# Interface edits in a nanobody against a DUF1653 protein

Target, a DUF1653 domain-containing protein from the Microgenomates group: MAETINESVSVNFLFNHLKGTAYPWVIFWRGRRYTITKVGLHHTVRDGRVLFHLYSVTDGTTFFHLRFDTENLSWKLLEISYDNN

Starting nanobody: EVQVVESGGGLVQPGGSLRLSCAASGFTSSGSSIIYGWYRQAPGNQHERVAIILPAGTAYYPDSVKGRFTISRDNAKNTGYLQMNSLKSEDTAVYYCAAWGRRDFDYDYWGQGTQVTVSS

In silico complex, binder last:
Amino acid sequence: MAETINESVSVNFLFNHLKGTAYPWVIFWRGRRYTITKVGLHHTVRDGRVLFHLYSVTDGTTFFHLRFDTENLSWKLLEISYDNN
Amino acid sequence: EVQVVESGGGLVQPGGSLRLSCAASGFTSSGSSIIYGWYRQAPGNQHERVAIILPAGTAYYPDSVKGRFTISRDNAKNTGYLQMNSLKSEDTAVYYCAAWGRRDFDYDYWGQGTQVTVSS
Repeated sequence: MAETINESVSVNFLFNHLKGTAYPWVIFWRGRRYTITKVGLHHTVRDGRVLFHLYSVTDGTTFFHLRFDTENLSWKLLEISYDNN
Repeated sequence: EVQVVESGGGLVQPGGSLRLSCAASGFTSSGSSIIYGWYRQAPGNQHERVAIILPAGTAYYPDSVKGRFTISRDNAKNTGYLQMNSLKSEDTAVYYCAAWGRRDFDYDYWGQGTQVTVSS
């Protein structure tokens, strides 16, 4: 199931220059901390002059669909999705 | 086994419309967690992403098609759609659908493509 959120969130982003890897690994949203266990999709969209990065990531139960604004370095949680129990 | 099949391509005059369909099957995730993307490639060019839609309906488009193309989805049918209006000759390309699921993380699930030709 999926839900539109559209909220600003805090993100710990890891860049490892030795491995050439870069990904969000912790999300802080509504007072809770979510540790990312897998990056499913990473992809860019240009809207006008702004390059956005879209990251679809999971903590194992919830799929978080994030947008990174490369101009102002801010993160937004666009949607969440999950399977019902 | 995951499969993606595009349909709806054809020949259309400038200013015309087409609707492409992307039928996805074999995903282990529910249809409401699938991400659909539409890409196109003209001869001699690199592929271009023309739309993406997230599971709850958030959509993005490049400026080249914004306002003319609309991506949508029908979760009950595991199908994505691309409505293309006000078509121009520069929209002539093979259009590919890609689909990606939460538990089926390989977004290399692409169809064979459907030809769209915009010509007088």

The site lay mainly on the target's strands. The binder's CDR1 loop reached target Met1 and Leu41, CDR2 hydrogen-bonded to target Glu79 and covered Val45, Leu54 and Leu78, and CDR3 met target Lys38, Leu41, Phe63 and Asp83. Numbering is sequential along each chain and follows no antibody scheme. All structures and effects on binding were computed, not measured.

## The Phe63 face and the CDR2 contacts

Mutant 1 changed serine 33 to methionine in CDR1 and arginine 102 to leucine in CDR3. The serine had grazed target Ser81, while the arginine had touched Phe63 and formed a salt bridge with Asp83. With both edits, the complex was predicted to be more stable, and this became the running best. Met33 lay against target Phe63, Ser81 and Tyr82, and Leu102 against Phe63 and His65. Together they probably shielded the aromatic ring of Phe63 from water.

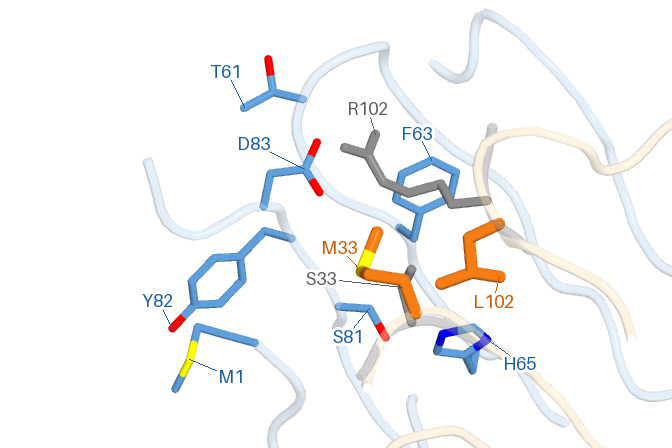
Arginine 102 to leucine and serine 33 to methionine, with old side chains gray, new ones orange, and target residues including Phe63, His65 and Tyr82 blue. Each close-up shows one of several predicted models, with close polar atoms joined by dashes; the text counts only contacts that most of the models share.

Mutant 2 changed isoleucine 35 to leucine, at CDR1's contact with target Leu41, and glycine 57 to asparagine, where the CDR2 backbone bonded to Glu79. The edits left a weaker predicted binder and were dropped. Both contacts persisted, although binder Phe105 lost target Ser56. These small differences did not clearly explain the decline.

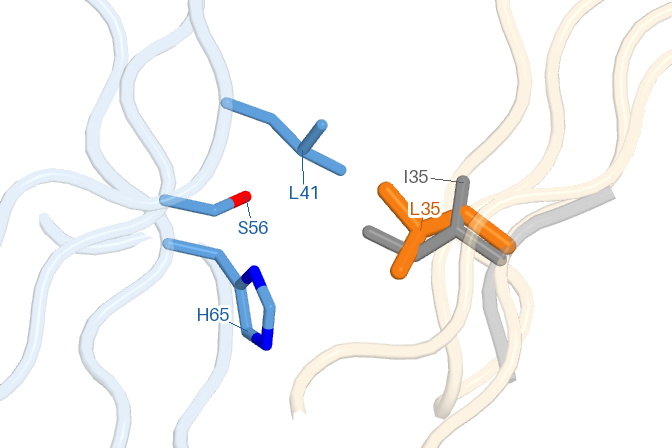
Isoleucine 35 to leucine, beside target Leu41, Ser56 and His65.

Mutant 3 changed methionine 33 to glutamine, beside target Phe63, and tyrosine 60 to asparagine, where CDR2 had covered target Val45, Leu54, Arg67 and Leu78. Introducing them brought a steep decline in modelled binding. No reliable pose emerged, possibly because polar amides suited these largely nonpolar patches poorly.

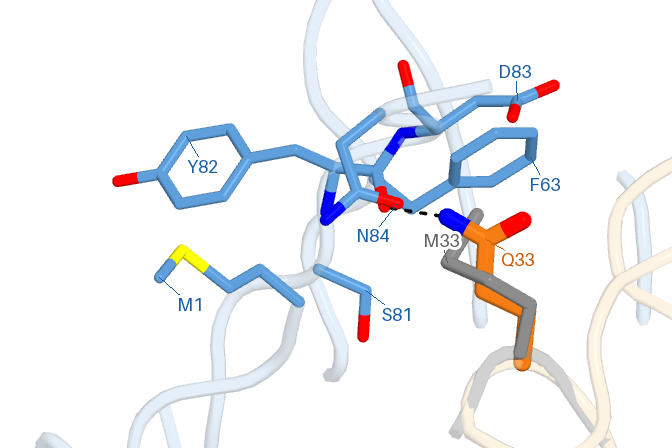
Methionine 33 to glutamine, near target Phe63, Ser81 and Tyr82.

Mutant 4 changed methionine 33 to leucine, at target Phe63, and alanine 56 to asparagine, where CDR2 had nestled against Ala2, Glu3 and Glu79. The expected effect on binding was severe impairment. The binder could not be placed with confidence, and neither edit could be blamed alone.

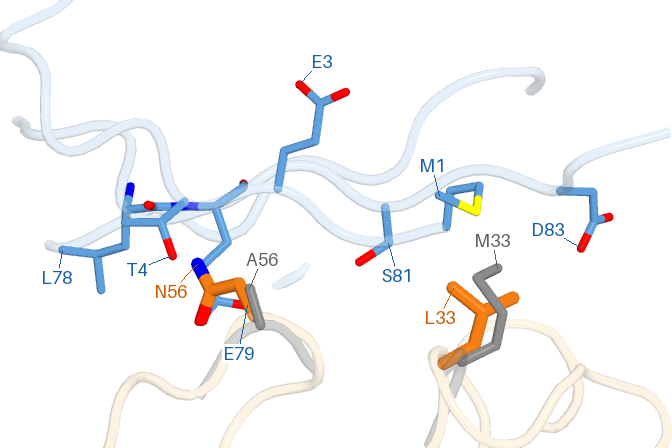
Methionine 33 to leucine and alanine 56 to asparagine, overlaid on the earlier pose near target Glu3, Glu79 and Ser81.

Mutant 5 changed methionine 33 to serine and isoleucine 35 to leucine, at the contacts with target Phe63 and Leu41, respectively. Following these edits, the target was predicted to be bound far worse than by the running best. Ser33 hydrogen-bonded to target Asp83 and Leu35 extended to Phe63 and His65, while binder Leu102 lost His65. The new contacts apparently could not replace the methionine's packing.

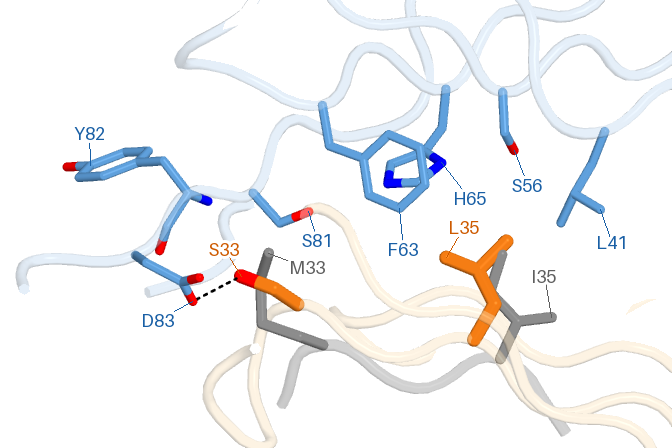
Methionine 33 to serine and isoleucine 35 to leucine, with target Leu41, Phe63 and Asp83.

Mutant 6 changed leucine 54 to glutamate in CDR2 and leucine 102 to phenylalanine. The former had touched target Leu78 and Glu79, the latter Phe63 and His65. Once the binder acquired both, the computed complex was much less stable and had no dependable pose. Repulsion between the new carboxylate and target Glu79 may have contributed.

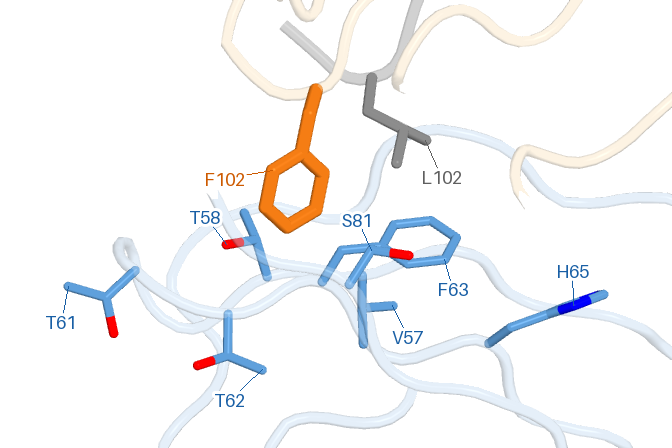
Leucine 102 to phenylalanine, near target Phe63 and His65.

Mutant 7 changed methionine 33 to isoleucine, proline 55 to arginine, alanine 56 to histidine and arginine 103 to asparagine. On the target, the methionine had met Phe63, the CDR2 proline His65 and the alanine Glu79, while the CDR3 arginine had paired with Asp83. The edits left a far weaker predicted binder. Its placement was uncertain, so crowding by the larger CDR2 residues remained a conjecture.

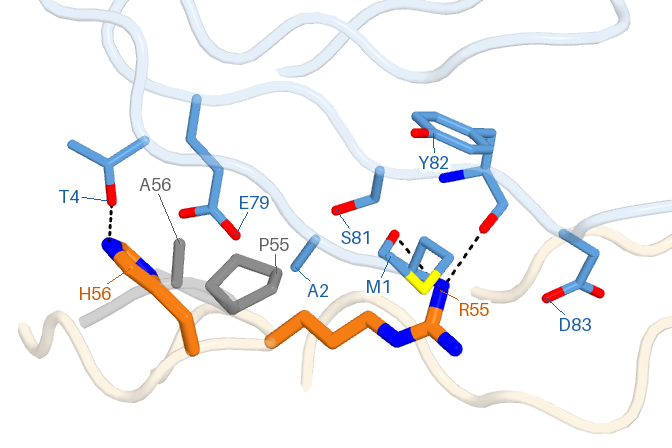
Alanine 56 to histidine and proline 55 to arginine, near target Ala2, Glu79 and Ser81.

Mutant 8 changed methionine 33 to histidine, isoleucine 35 to tyrosine, leucine 54 to histidine and threonine 58 to tyrosine. The first three had touched target Phe63, Leu41 and Leu78, respectively, and the CDR2 threonine had bonded to Glu79 through backbone and hydroxyl. Introducing the set sharply reduced modelled binding. No trustworthy pose was found; the rings may have been too bulky.

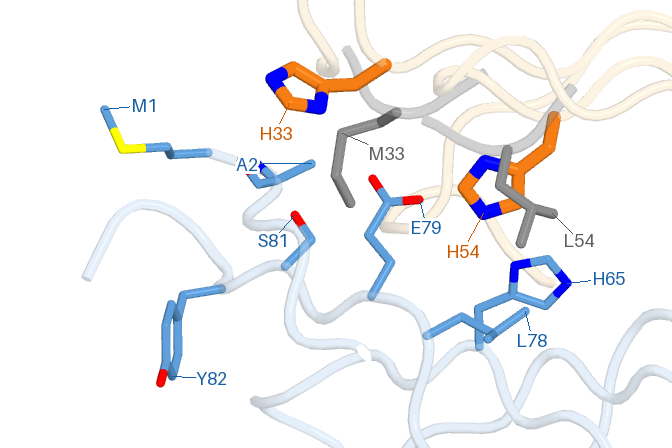
Methionine 33 to histidine and leucine 54 to histidine, near target Leu78, Glu79 and Tyr82.

## The Leu41 region and the loop edges

Mutant 9 changed methionine 33 to isoleucine, isoleucine 35 to lysine, tyrosine 60 to methionine and phenylalanine 105 to arginine. The first three had covered target Phe63, Leu41 and the Val45 patch, and the CDR3 phenylalanine had spanned Lys38, Gly40, Ser56 and Phe63. The predicted effect was a large impairment. Lys35 bonded to target Ser56, but Ile33 touched only Asp83, Met60 lost Arg67 and Leu78, and Arg105 kept only Gly40. Reduced nonpolar coverage was a likely cause.

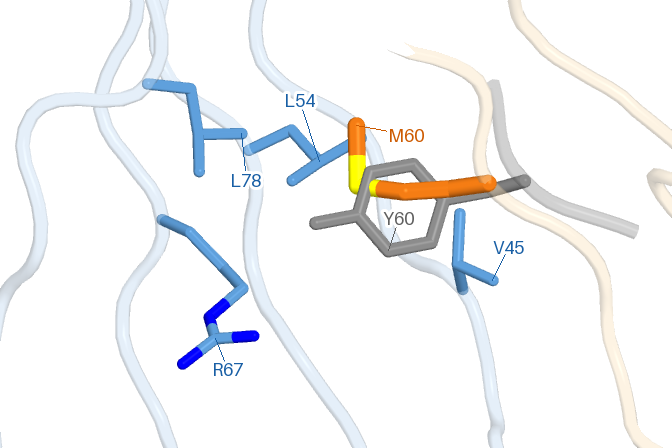
Tyrosine 60 to methionine, with target Val45, Leu54, Arg67 and Leu78.

Mutant 10 changed methionine 33 to serine and leucine 102 to phenylalanine, both at target Phe63, and tryptophan 100 to isoleucine, where CDR3 had covered Leu41 and His43. Following these edits, predicted binding was worse than that of the running best. Ser33 only brushed the target and Ile100 lost His43, both plausibly costly. Phe102 found room against target Thr62, Phe63 and Asp83.

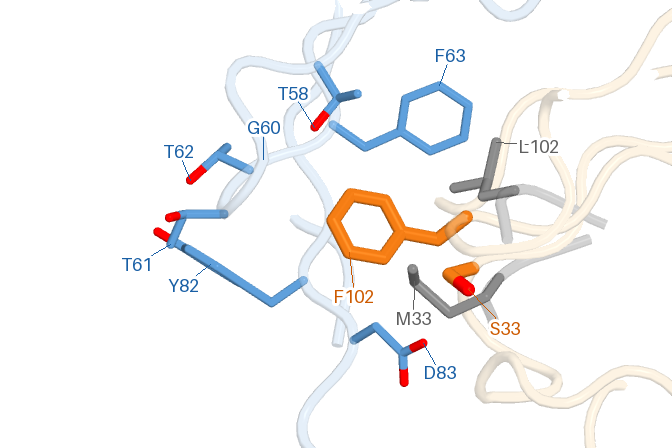
Leucine 102 to phenylalanine and methionine 33 to serine, near target Thr62, Phe63 and Asp83.

Mutant 11 changed alanine 56 to lysine, beside target Glu3 and Glu79, and tryptophan 100 to isoleucine, over Leu41 and His43. With these edits, the complex was expected to be far less stable. Lys56 kept the alanine's contacts and added target Thr4 but formed no salt bridge, while Ile100 scarcely reached Leu41. The added charge apparently did not offset the missing ring.

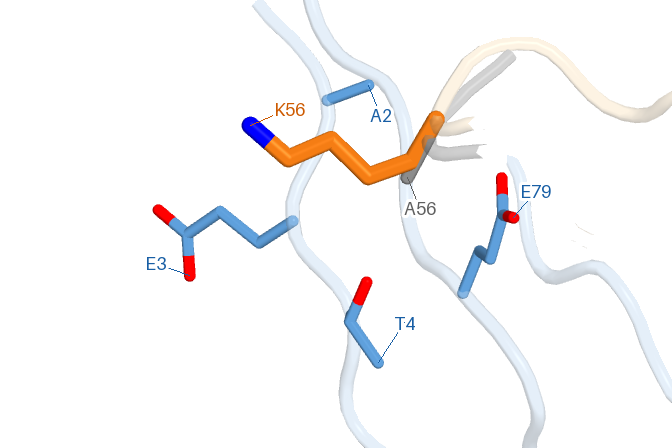
Alanine 56 to lysine, with target Ala2, Glu3, Thr4 and Glu79.

Mutant 12 changed serine 32 to tryptophan, methionine 33 to glycine and leucine 54 to histidine. The CDR1 serine had bonded to the backbone of target Met1, and the others had covered Phe63 and Leu78. The edits left a weaker binder in the prediction. Trp32 reached target Gly60, Thr61, Tyr82 and Asp83, but Gly33 made no lasting contact, His54 moved to His65, and binder Gly57 lost its bond to Glu79. The losses seemingly outweighed the new surface.

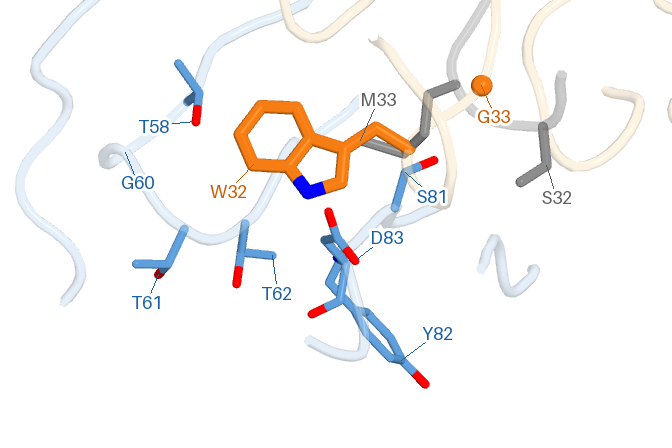
Serine 32 to tryptophan and methionine 33 to glycine near target Thr61, Tyr82 and Asp83, with the old binder overlaid on the new pose.

## The Val45 patch and the flanking loops

Mutant 13 changed isoleucine 52 to leucine, glycine 57 to asparagine and tyrosine 60 to phenylalanine in CDR2, and aspartate 106 to arginine in CDR3. Their respective target partners had been His43, Glu79, the Val45 patch and, through a salt bridge, Lys38. Introducing them improved predicted binding, and all four were carried forward. Leu52 and Asn57 kept the old contacts, and Phe60 retained target Val45, Leu54 and Leu78 without Arg67. Arg106 had no stable partner, while binder Arg103 gained a bond to the backbone of target Thr61. The tyrosine hydroxyl and the salt bridge thus seemed dispensable, but the source of the gain was unclear.

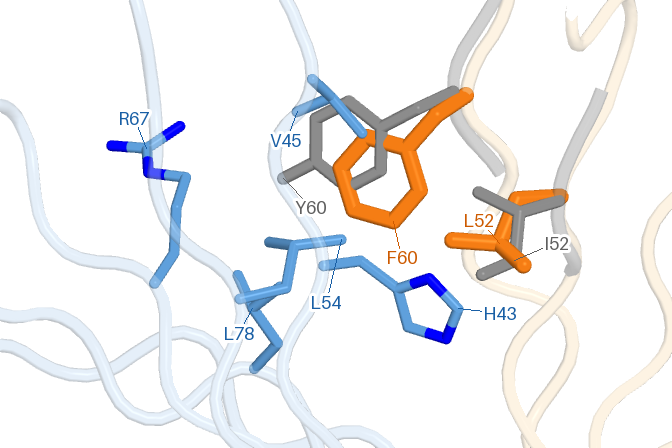
Tyrosine 60 to phenylalanine and isoleucine 52 to leucine, with target His43, Val45, Leu54 and Leu78.

Mutant 14 changed tryptophan 100 to valine and phenylalanine 105 to alanine. The former had covered target Leu41 and His43, the latter Lys38, Gly40 and Phe63. The computed effect was a major impairment. Val100 kept only Leu41 and Ala105 lost steady contact, suggesting that the smaller pair could not span this surface.

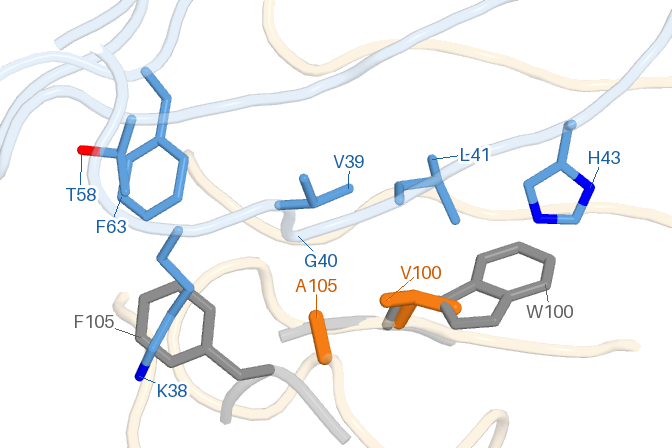
Phenylalanine 105 to alanine and tryptophan 100 to valine, near target Lys38, Leu41, His43 and Phe63.

Mutant 15 changed glycine 31 to proline and isoleucine 35 to leucine in CDR1, and tyrosine 107 to lysine in CDR3. Only the isoleucine had consistently touched the target, at Leu41. Following these edits, the target was predicted to be bound better than by the running best, which this mutant replaced. Leu35 kept Leu41, and Pro31 and Lys107 made no regular contact. Binder Leu102 gained target Leu41, while framework Arg49 lost its bond to target His43. The contacts offered no clear explanation, though proline may have stiffened CDR1.

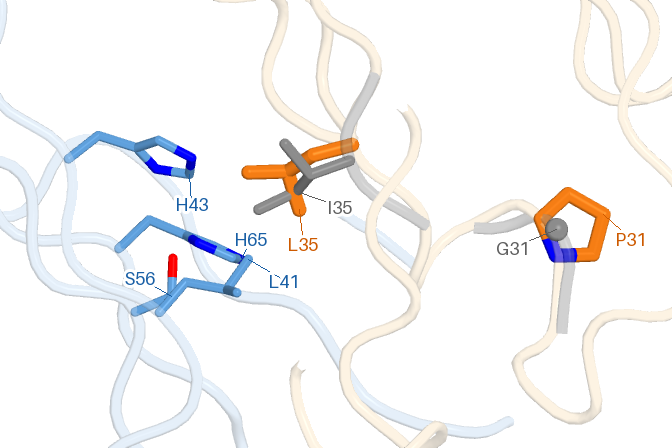
Isoleucine 35 to leucine and glycine 31 to proline, with target Leu41, His43 and His65.

Mutant 16 changed serine 32 to threonine, phenylalanine 60 to leucine and arginine 103 to histidine. The serine had bonded to target Met1 and Ser81, the phenylalanine had covered the Val45 patch, and the arginine had engaged Phe63 and Asp83. With these edits, the modelled complex was much less stable. Thr32 kept target Met1 and added Ala2, but Leu60 reached only target Leu54, and His103 held Asp83 by a hydrogen bond in place of a salt bridge. Lost packing and charge pairing probably contributed.

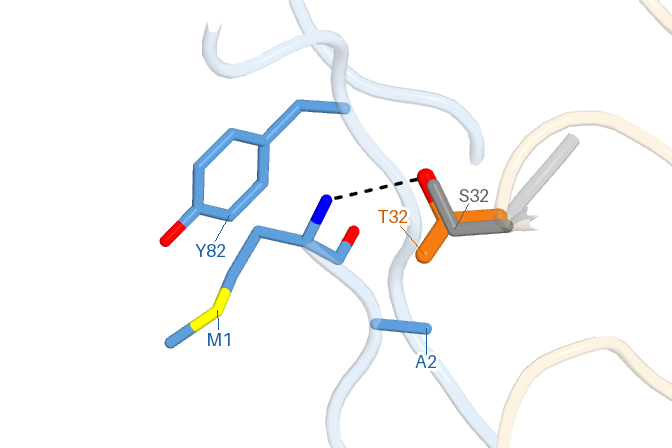
Serine 32 to threonine, beside target Met1, Ala2 and Tyr82.

Mutant 17 changed alanine 56 to proline, where the backbone had bonded to target Glu79, and leucine 102 to phenylalanine, among target Leu41, Phe63 and His65. The edits left a far weaker predicted binder with no well-defined pose. Proline lacks a backbone amide hydrogen and may have disrupted the bonding to Glu79.

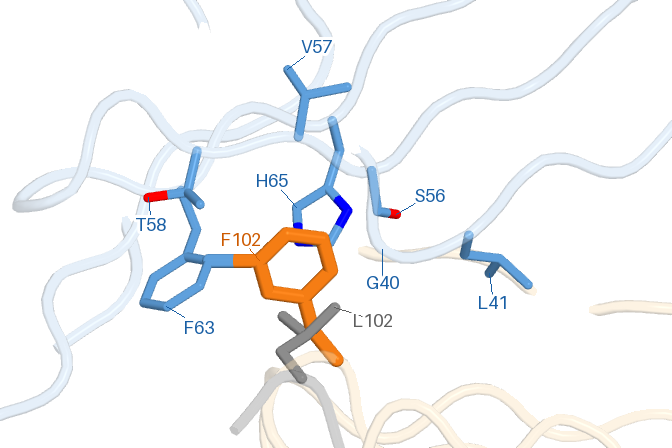
Leucine 102 to phenylalanine, with target Leu41, Phe63 and His65.

Mutant 18 changed proline 55 to alanine, threonine 58 to serine, phenylalanine 60 to leucine and arginine 106 to glycine. The first three had met target His65, Glu79 and the Val45 patch, while the arginine had no fixed partner. Introducing them caused a large decline in expected binding. The pose was unresolved, perhaps because several CDR2 contacts were trimmed at once.

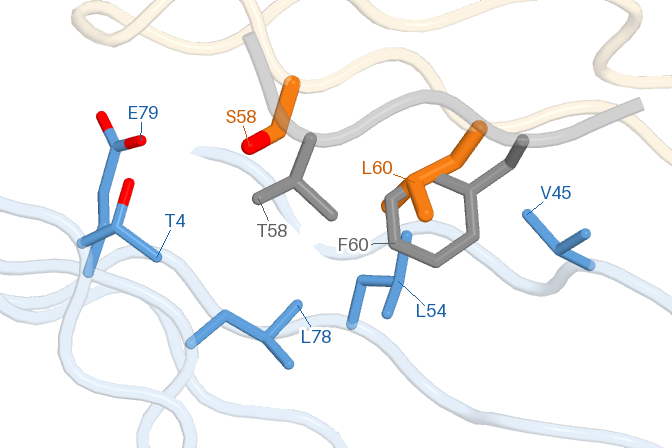
Phenylalanine 60 to leucine and threonine 58 to serine, near target Val45, Leu78 and Glu79.

## The whole interface

The best design was mutant 15, which also carried the edits of mutants 1 and 13. It had a confidently modelled interface and was predicted to bind far better than the starting nanobody.

Final sequence: EVQVVESGGGLVQPGGSLRLSCAASGFTSSPSMILYGWYRQAPGNQHERVALILPANTAFYPDSVKGRFTISRDNAKNTGYLQMNSLKSEDTAVYYCAAWGLRDFRKDYWGQGTQVTVSS

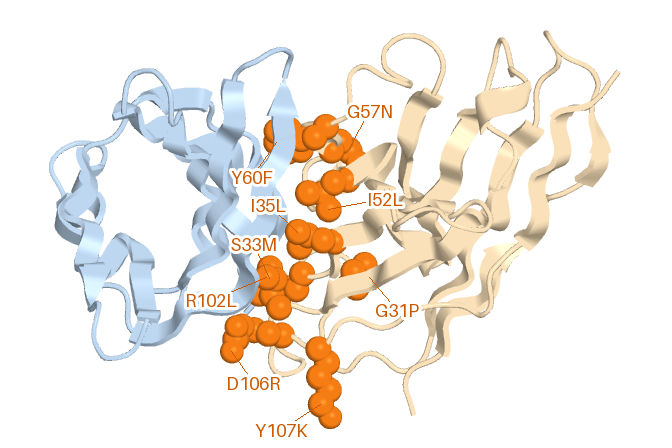
The final complex, with the target pale blue, the binder pale orange and side chains that differ from the start as orange spheres.

Because every mutant combined edits, preferences at single positions remained inferences. The predictions favored nonpolar coverage of target Phe63 and Leu41 by binder Met33, Trp100 and Leu102, with leucine or isoleucine at 35. Every mutant that replaced Met33, Trp100, Leu102 or Phe105 fared worse. Target Val45, Leu54 and Leu78 were best served by an aromatic ring at binder position 60, whereas methionine and leucine covered less.

Among polar contacts, the predictions favored keeping the backbone of binder residues 56 to 58 and the Thr58 hydroxyl bonded to target Glu79, with a small alanine at 56 and binder Leu54 and Pro55 alongside. Binder Arg103 remained paired with target Asp83, and framework Lys66, which was never edited, with Asp47. Binder Leu35 and Asn57 lost as a pair yet each later joined an improved design, so their value was unsettled. Overall, the predictions disfavored shrinking the aromatic contacts, placing polar or charged groups on the nonpolar patches, and adding bulk at binder positions 54 to 56 or 58.